Design review of a minibinder for a Roadblock/LAMTOR2 domain protein

The starting design was a 66-residue minibinder that laid its beta sheet against a Roadblock/LAMTOR2 domain-containing protein from unclassified Nitrososphaerota. All structures and outcomes here were computed, so they are plausible predictions that no measurement has checked.

Target sequence, possibly one domain of the protein: MGLSLINQMAQEYTLELDSLCNTVLNVNENIQAVSVINKQGRAVHKIARTGTGLPMQEQENEMLLMQAAITISMGRDFDEPLGEIGYVHVERKNLSLFSFPIGDYIVLVTSKAAIGSISLARKVATAVRRYKILP

Starting binder sequence: MSEAQRKFELALSNSPQFEIKDRDEDGRFVRLLAYDRKKKRDFVAVFDKKTDRWQVSDEAARKLIQ

Backbone model:
Amino acid sequence: MGLSLINQMAQEYTLELDSLCNTVLNVNENIQAVSVINKQGRAVHKIARTGTGLPMQEQENEMLLMQAAITISMGRDFDEPLGEIGYVHVERKNLSLFSFPIGDYIVLVTSKAAIGSISLARKVATAVRRYKILP
Amino acid sequence: MSEAQRKFELALSNSPQFEIKDRDEDGRFVRLLAYDRKKKRDFVAVFDKKTDRWQVSDEAARKLIQ
């Protein structure tokens, strides 16, 4: 029974992250993948639609996540005069990437390029804000 | 461990301005979570063993890269 409390808390945390990722994935059919990354840029949970993998090696995917974390961290230099970052959108020819800083985590979303990106970003931001991802 | 990796980590550890809070290393990357006491803010540093280079989100800490 002593194992149970620590393991139960870890399982509940994982279930909450999975619920968040699924909720975000279901915001729009064009969303291909959702990752929750820590401040260091390591994915602690991710989910993707079948057949929507990025066209690059796994370690290059990790570089995208790390770049998102570094970008958010660098941008915090302007928080005092400009407020905190709401989200970052990078539009590529073949892919849209969105990064949502939430507490000590970043929710990274990839979607098909050239969809109604502002509406998508607003809906994802709303969905993510309902989750309690504690530090 | 490459010299570029070692020098920056050592410089960061020896600086009274910075504190390494967490370190996560795998076969290709070293990821540091660190704290800037002057800015009172966390920052991130990532070393890529393939390219032998650091990327650091804190401007003052970035100057420690040799």

The binder's Phe29, Val46, Gln55 and Ser57 covered a greasy helical surface formed by target Met63, Met66, Ile70 and Met74, while its Leu33 and Val44 rested on the target loop around Gln40. Salt bridges tied binder Asp24 and Asp26 to target Arg42, binder Arg31 to target Glu62, binder Asp42 to target Lys39, and binder Lys39 and Arg41 to target Asp77. Each mutant was made from the best binder so far, called the incumbent.

The first mutant changed arginine 23 to glycine, aspartate 26 to tyrosine, arginine 28 to glutamine and phenylalanine 29 to histidine. It was predicted to bind far worse and could not be placed reliably. Removing the loop charge that paired with target Arg42 may have hurt, as may putting a more polar ring against target Met63 and Met66.

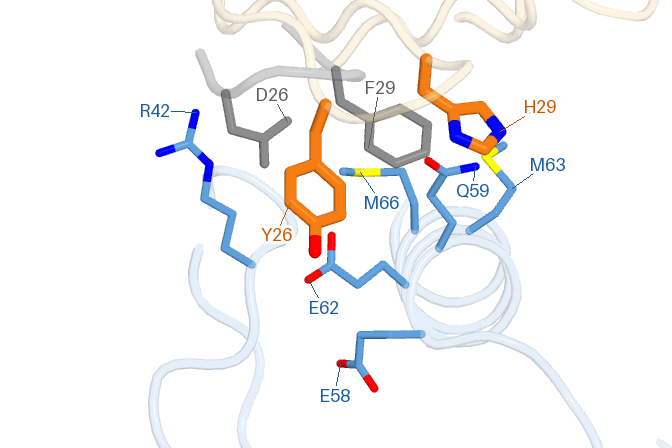
Phenylalanine 29 to histidine and aspartate 26 to tyrosine near target Arg42, Met63 and Met66, with old side chains gray, new ones orange and target residues blue. Dashes in these pictures mark polar contacts in a single prediction; the text goes by what most predictions agree on, which may be fewer bonds.

With leucine 33 to isoleucine and valine 46 to leucine, predicted binding went down. On neighboring strands, binder Leu33 had touched target Lys39 and Gln40, and binder Val46 had touched target Met66 and Ile70. Both mutations kept the hydrophobic character, suggesting a problem of shape, but no dependable pose emerged to confirm that.

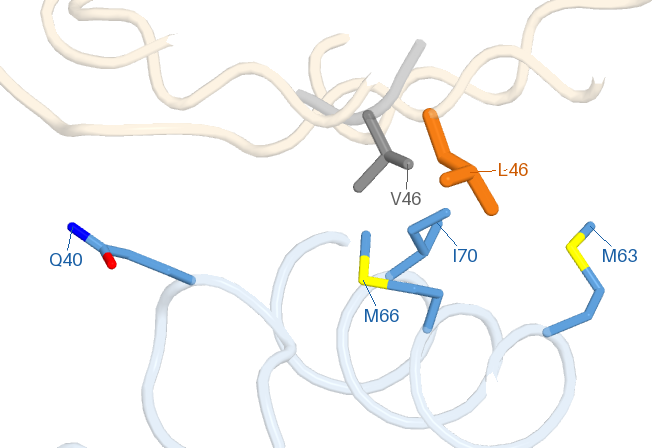
Valine 46 to leucine, with target Met63, Met66 and Ile70.

For aspartate 42 to leucine and valine 44 to alanine, the computed verdict was inconsequential, and the starting design remained the incumbent. The binder did sit differently, however. On its third strand, Leu42 met target Ile70 and Met74 in place of the salt bridge to target Lys39, and position 44 moved from target Gln40 to target Met63 and Met66. The new hydrophobic contacts seemingly just offset what was lost.

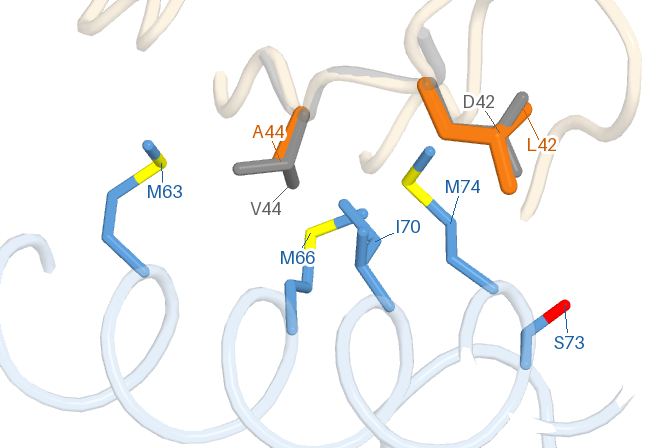
Valine 44 to alanine and aspartate 42 to leucine near target Met63, Met66, Ile70 and Met74, with the old binder laid onto the new pose.

The mutant carrying arginine 31 to tryptophan and serine 57 to phenylalanine bound far worse in the model, with no clear placement. Binder Arg31 had paired with target Glu62, and binder Ser57 had hydrogen-bonded from a loop to target Ser73. Bulky aromatic rings were probably poor substitutes for those polar groups.

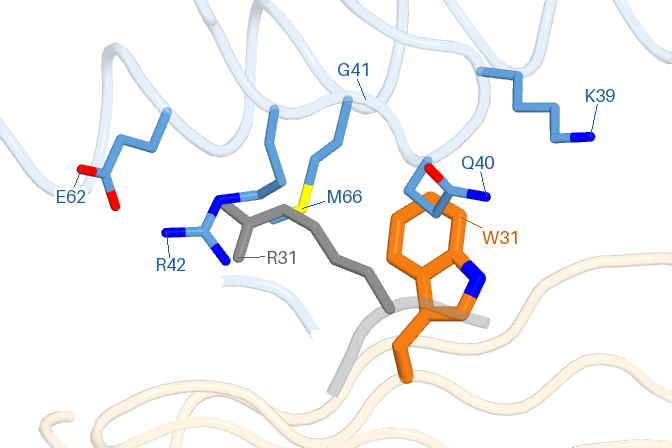
Arginine 31 to tryptophan, with target Gln40, Arg42, Glu62 and Met66.

After aspartate 24 to glutamate and phenylalanine 29 to leucine, expected binding fell and the pose became uncertain. The longer acid on the first strand may have met target Arg42 less neatly, or leucine may have covered target Met63 and Met66 less fully than the ring had.

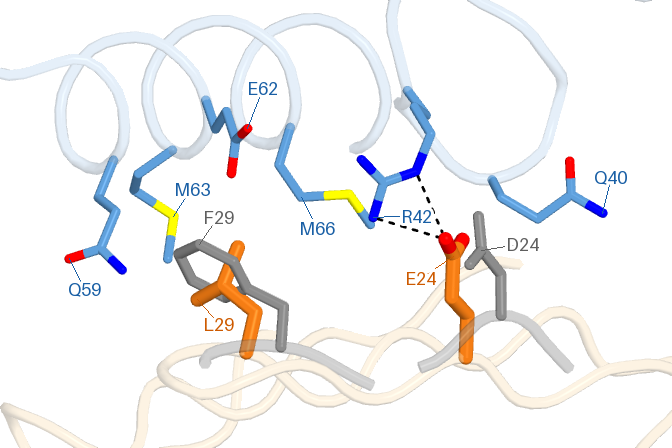
Phenylalanine 29 to leucine and aspartate 24 to glutamate, with target Arg42, Met63 and Met66.

The prediction for arginine 28 to serine with arginine 31 to glutamine was unfavorable. Binder Arg28 had hydrogen-bonded to target Gln59, and binder Arg31 had bridged to target Glu62. The shorter, neutral replacements plausibly gave up needed reach and charge, although the model could not settle where this mutant sat.

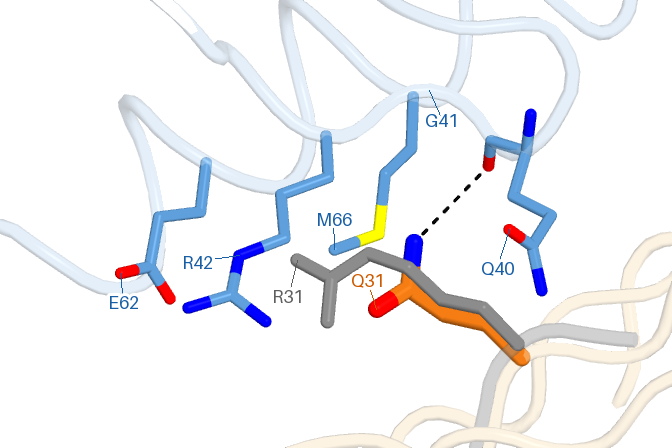
Arginine 31 to glutamine, with target Arg42, Glu62 and Met66.

A mutant combining arginine 28 to alanine, valine 44 to glutamate, lysine 50 to aspartate and serine 57 to glutamate was predicted to bind far worse. No trustworthy complex formed. Alanine could not keep the hydrogen bond to target Gln59, and position 57 had faced target Ile70 and Met74, where burying a charge would likely be costly. Binder Asp50 also put an acid where lysine had grazed target Glu60.

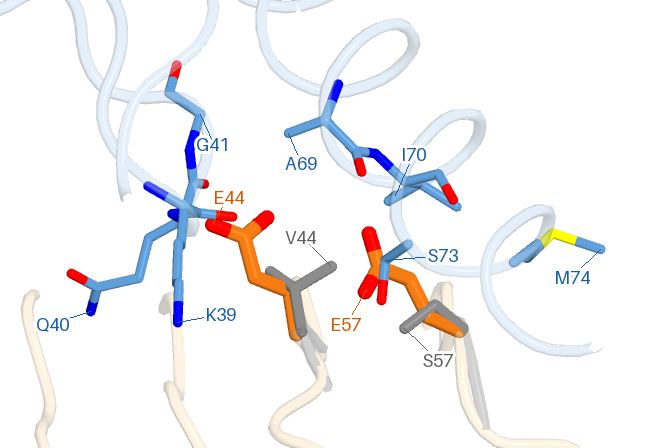
Valine 44 to glutamate and serine 57 to glutamate, laid onto the earlier pose, with target Gln40, Ile70, Ser73 and Met74.

With valine 44 to tyrosine and arginine 62 to tryptophan, modelled binding dropped. Binder Val44 had lain against target Gln40, while binder Arg62, on the second helix, had only brushed target Met74. A large ring on the sheet may have crowded the interface, but the placement was too doubtful to tell.

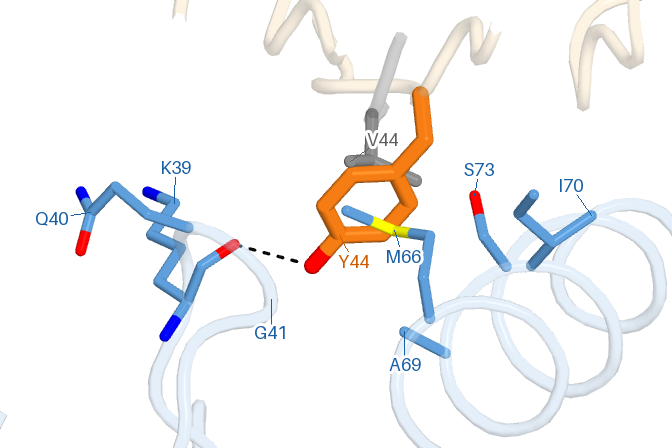
Valine 44 to tyrosine, with target Gln40, Met66 and Ile70.

Aspartate 22 to glutamate with valine 44 to alanine was computed to be strongly detrimental. Binder Asp22 had skimmed target Gln40, the residue on which binder Val44 rested. Alanine had been tolerated alongside binder Leu42, so its effect may have depended on its neighbors, or the longer acid may have been responsible. No firm pose was available to inspect.

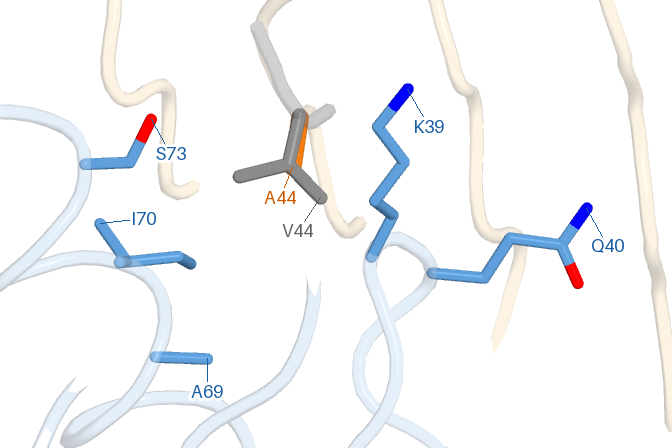
Valine 44 to alanine, with target Lys39, Gln40 and Ile70.

The mutant with alanine 4 to lysine, glutamate 9 to methionine, valine 44 to alanine and arginine 53 to lysine was expected to bind far worse, and its position was unresolved. Of the replaced residues, only Val44 had steadily touched the target. That pointed toward lost packing against target Gln40, although indirect effects from the first helix or fourth strand remained possible.

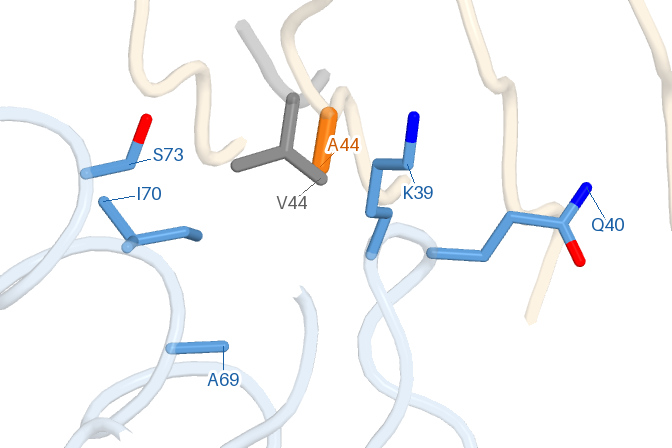
Valine 44 to alanine, beside target Gln40, Ala69 and Ser73.

Following leucine 32 to serine, leucine 33 to aspartate, valine 44 to leucine and serine 57 to phenylalanine, predicted binding fell sharply. The second strand lost hydrophobic side chains near target Gln40, and position 57 lost the hydroxyl that had bonded to target Ser73. Either loss, or the added bulk, could explain why no convincing arrangement appeared.

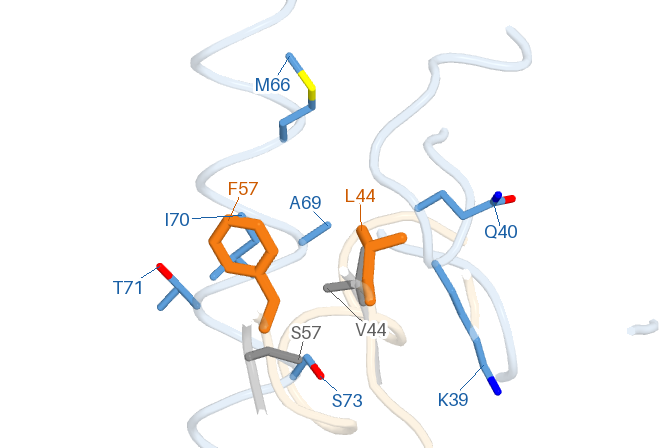
Serine 57 to phenylalanine and valine 44 to leucine, laid onto the earlier pose, with target Gln40, Ile70 and Ser73.

For leucine 33 to phenylalanine, arginine 41 to glutamine, valine 46 to alanine and glutamine 55 to tryptophan, the modelled verdict was detrimental, and the docking was ambiguous. Binder Arg41 had held target Asp77 and the backbone of target Arg76. Its charge was now gone, and alanine offered less surface to target Met66 and Ile70, losses that the new rings apparently did not repay.

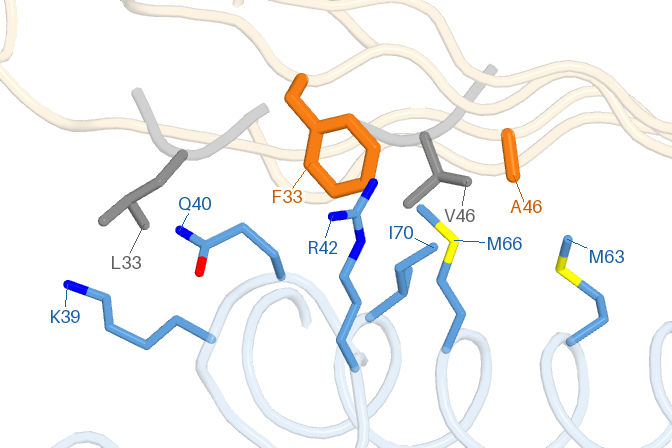
Valine 46 to alanine and leucine 33 to phenylalanine, with target Lys39, Gln40, Met66 and Ile70.

The mutant with leucine 33 to isoleucine, aspartate 42 to leucine, valine 44 to alanine and valine 46 to leucine was predicted to bind far better and became the incumbent. The binder shifted, laying its third strand along the target's hydrophobic helix. Binder Leu42 met target Ile70 and Met74, binder Ala44 met target Met63 and Met66, and binder Leu46 reached target Gln59, Glu62, Met63 and Met66. Binder Ile33 spanned target Gln40 and Ile70.

At the rim, binder Arg28 exchanged its hydrogen bond to target Gln59 for a salt bridge to target Glu58. Binder Asp26 lost its bridge to target Arg42 but escaped the like charge of target Glu62. These mutations had already appeared as separate pairs, one unfavorable and one neutral, so the gain belonged to the combination. Ile33 and Leu46 probably suited the binder only once Leu42 and Ala44 let it move.

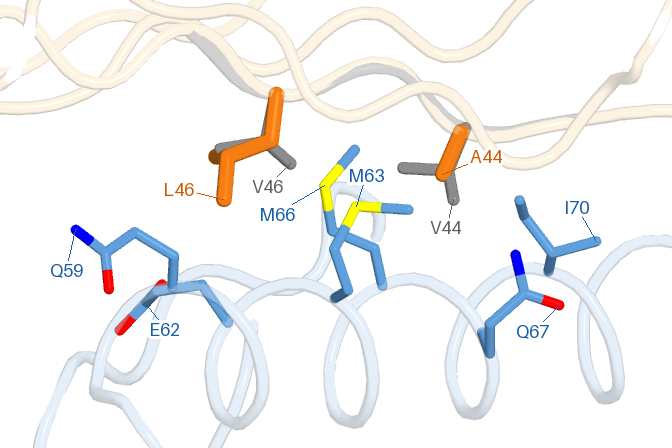
Valine 46 to leucine and valine 44 to alanine near target Gln59, Glu62, Met63 and Met66, with the old binder laid onto the new pose.

With aspartate 24 to histidine, arginine 31 to phenylalanine, leucine 32 to lysine and isoleucine 33 to leucine, computed binding dropped steeply and no reliable pose remained. The mutations removed the charged partners of target Arg42 and Glu62 and reshaped the side chain between target Gln40 and Ile70. The hydrophobic third strand was apparently not enough by itself.

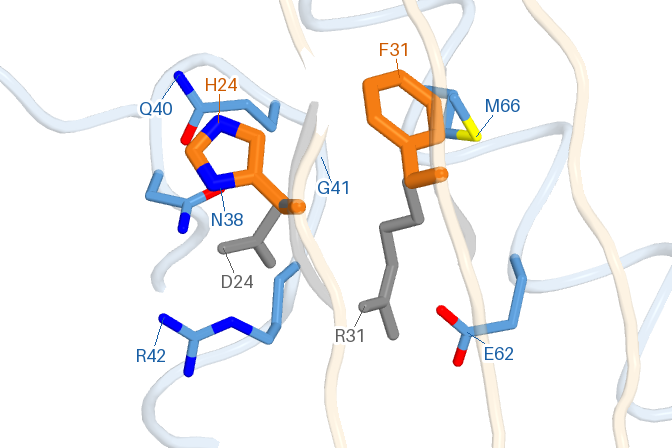
Arginine 31 to phenylalanine and aspartate 24 to histidine, laid onto the earlier pose, with target Gln40, Arg42 and Glu62.

Asparagine 14 to arginine with glutamine 55 to serine was predicted to be beneficial, and both were carried into a new incumbent. Position 14, on the first helix, made no lasting target contact before or after, and position 55, on the fourth strand, touched target Met63 either way. Serine may have fitted more easily, but the contacts did not explain the gain.

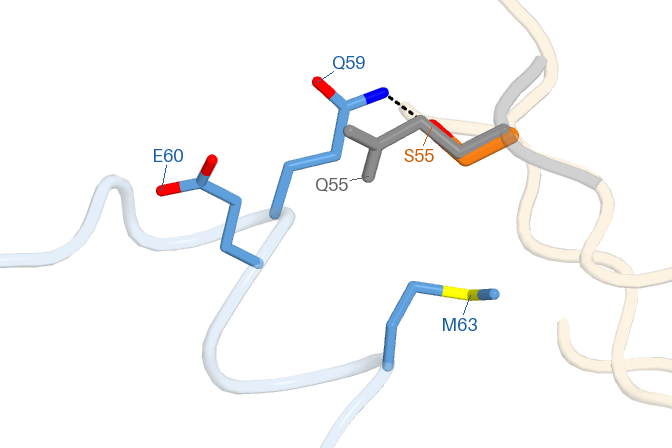
Glutamine 55 to serine, with target Gln59, Glu60 and Met63.

The mutant with glycine 27 to aspartate and arginine 53 to lysine bound about as well in the model and was not kept. Neither the loop position nor the fourth-strand position engaged the target consistently in either form, which was in keeping with the unchanged result.

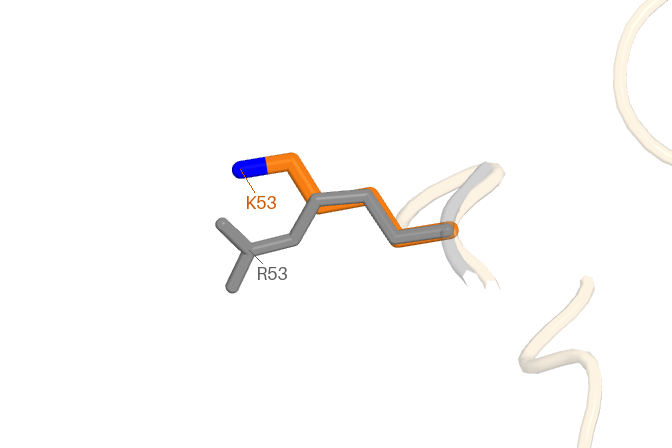
Arginine 53 to lysine, with no target residue near enough to draw.

After lysine 40 to glutamate and alanine 44 to methionine, predicted binding went down. Binder Glu40 lost a faint contact with target Met74. Binder Met44 still touched target Met63 and Met66 and also reached target Gln67 and Ile70. Wider contact thus brought no net benefit, perhaps because the longer side chain held the sheet off the helix, though the charge reversal could also have contributed.

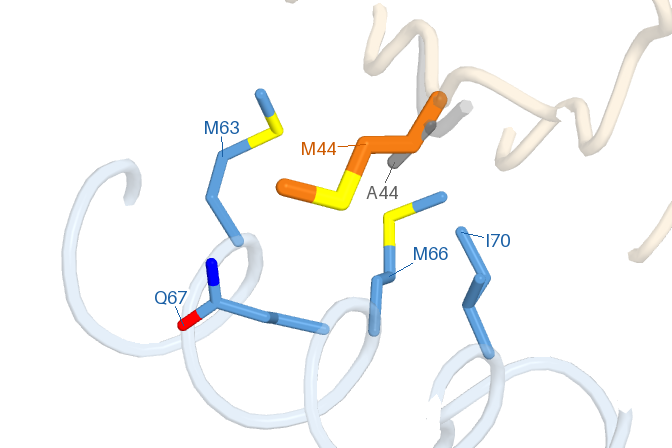
Alanine 44 to methionine, with target Met63, Met66, Gln67 and Ile70.

For leucine 42 to methionine, alanine 44 to leucine, threonine 51 to tyrosine and serine 55 to phenylalanine, the computed verdict was strongly detrimental. Binder Ala44 and Ser55 had both sat against target Met63, binder Leu42 against target Ile70 and Met74, and binder Thr51 just within reach of target Gln59. Larger side chains likely overfilled this face, although the resulting pose was too uncertain to show it.

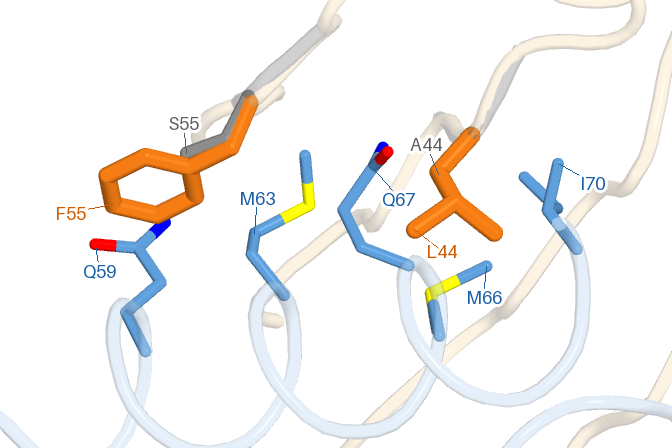
Alanine 44 to leucine and serine 55 to phenylalanine, laid onto the earlier pose, with target Met63, Met66 and Gln67.

The best design overall carried asparagine 14 to arginine, leucine 33 to isoleucine, aspartate 42 to leucine, valine 44 to alanine, valine 46 to leucine and glutamine 55 to serine. It was predicted to bind far better than the start, with a confidently modelled interface.

Final binder sequence: MSEAQRKFELALSRSPQFEIKDRDEDGRFVRLIAYDRKKKRLFAALFDKKTDRWSVSDEAARKLIQ

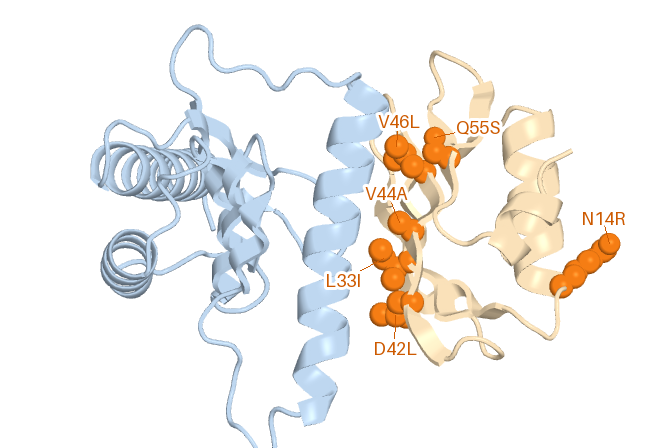
The final complex, with the target pale blue, the binder pale orange and side chains that differ from the start as orange spheres.

The predictions favored a hydrophobic strand fitted along target Met63, Met66, Ile70 and Met74, with leucines at binder positions 42 and 46, a small alanine between them at 44, and isoleucine alongside at 33. These were favored as a set, since neither pair helped alone. Binder Ser55 also lay against this surface, though its contribution was never separated from that of binder Arg14.

Around that core, the favored design kept matching polar partners: binder Asp24 for target Arg42, binder Arg31 for target Glu62 and binder Arg28 for target Glu58, with hydrogen bonds from binder Asp22 to target Gln40 and from binder Ser57 to target Gln67. The predictions argued against bulk at binder position 44, aromatic rings at 31, 55 or 57, acids facing the hydrophobic helix, and removal of the charges at 24, 28 and 31. Each of those cautions came from mutants with several changes, so none was established for a single residue.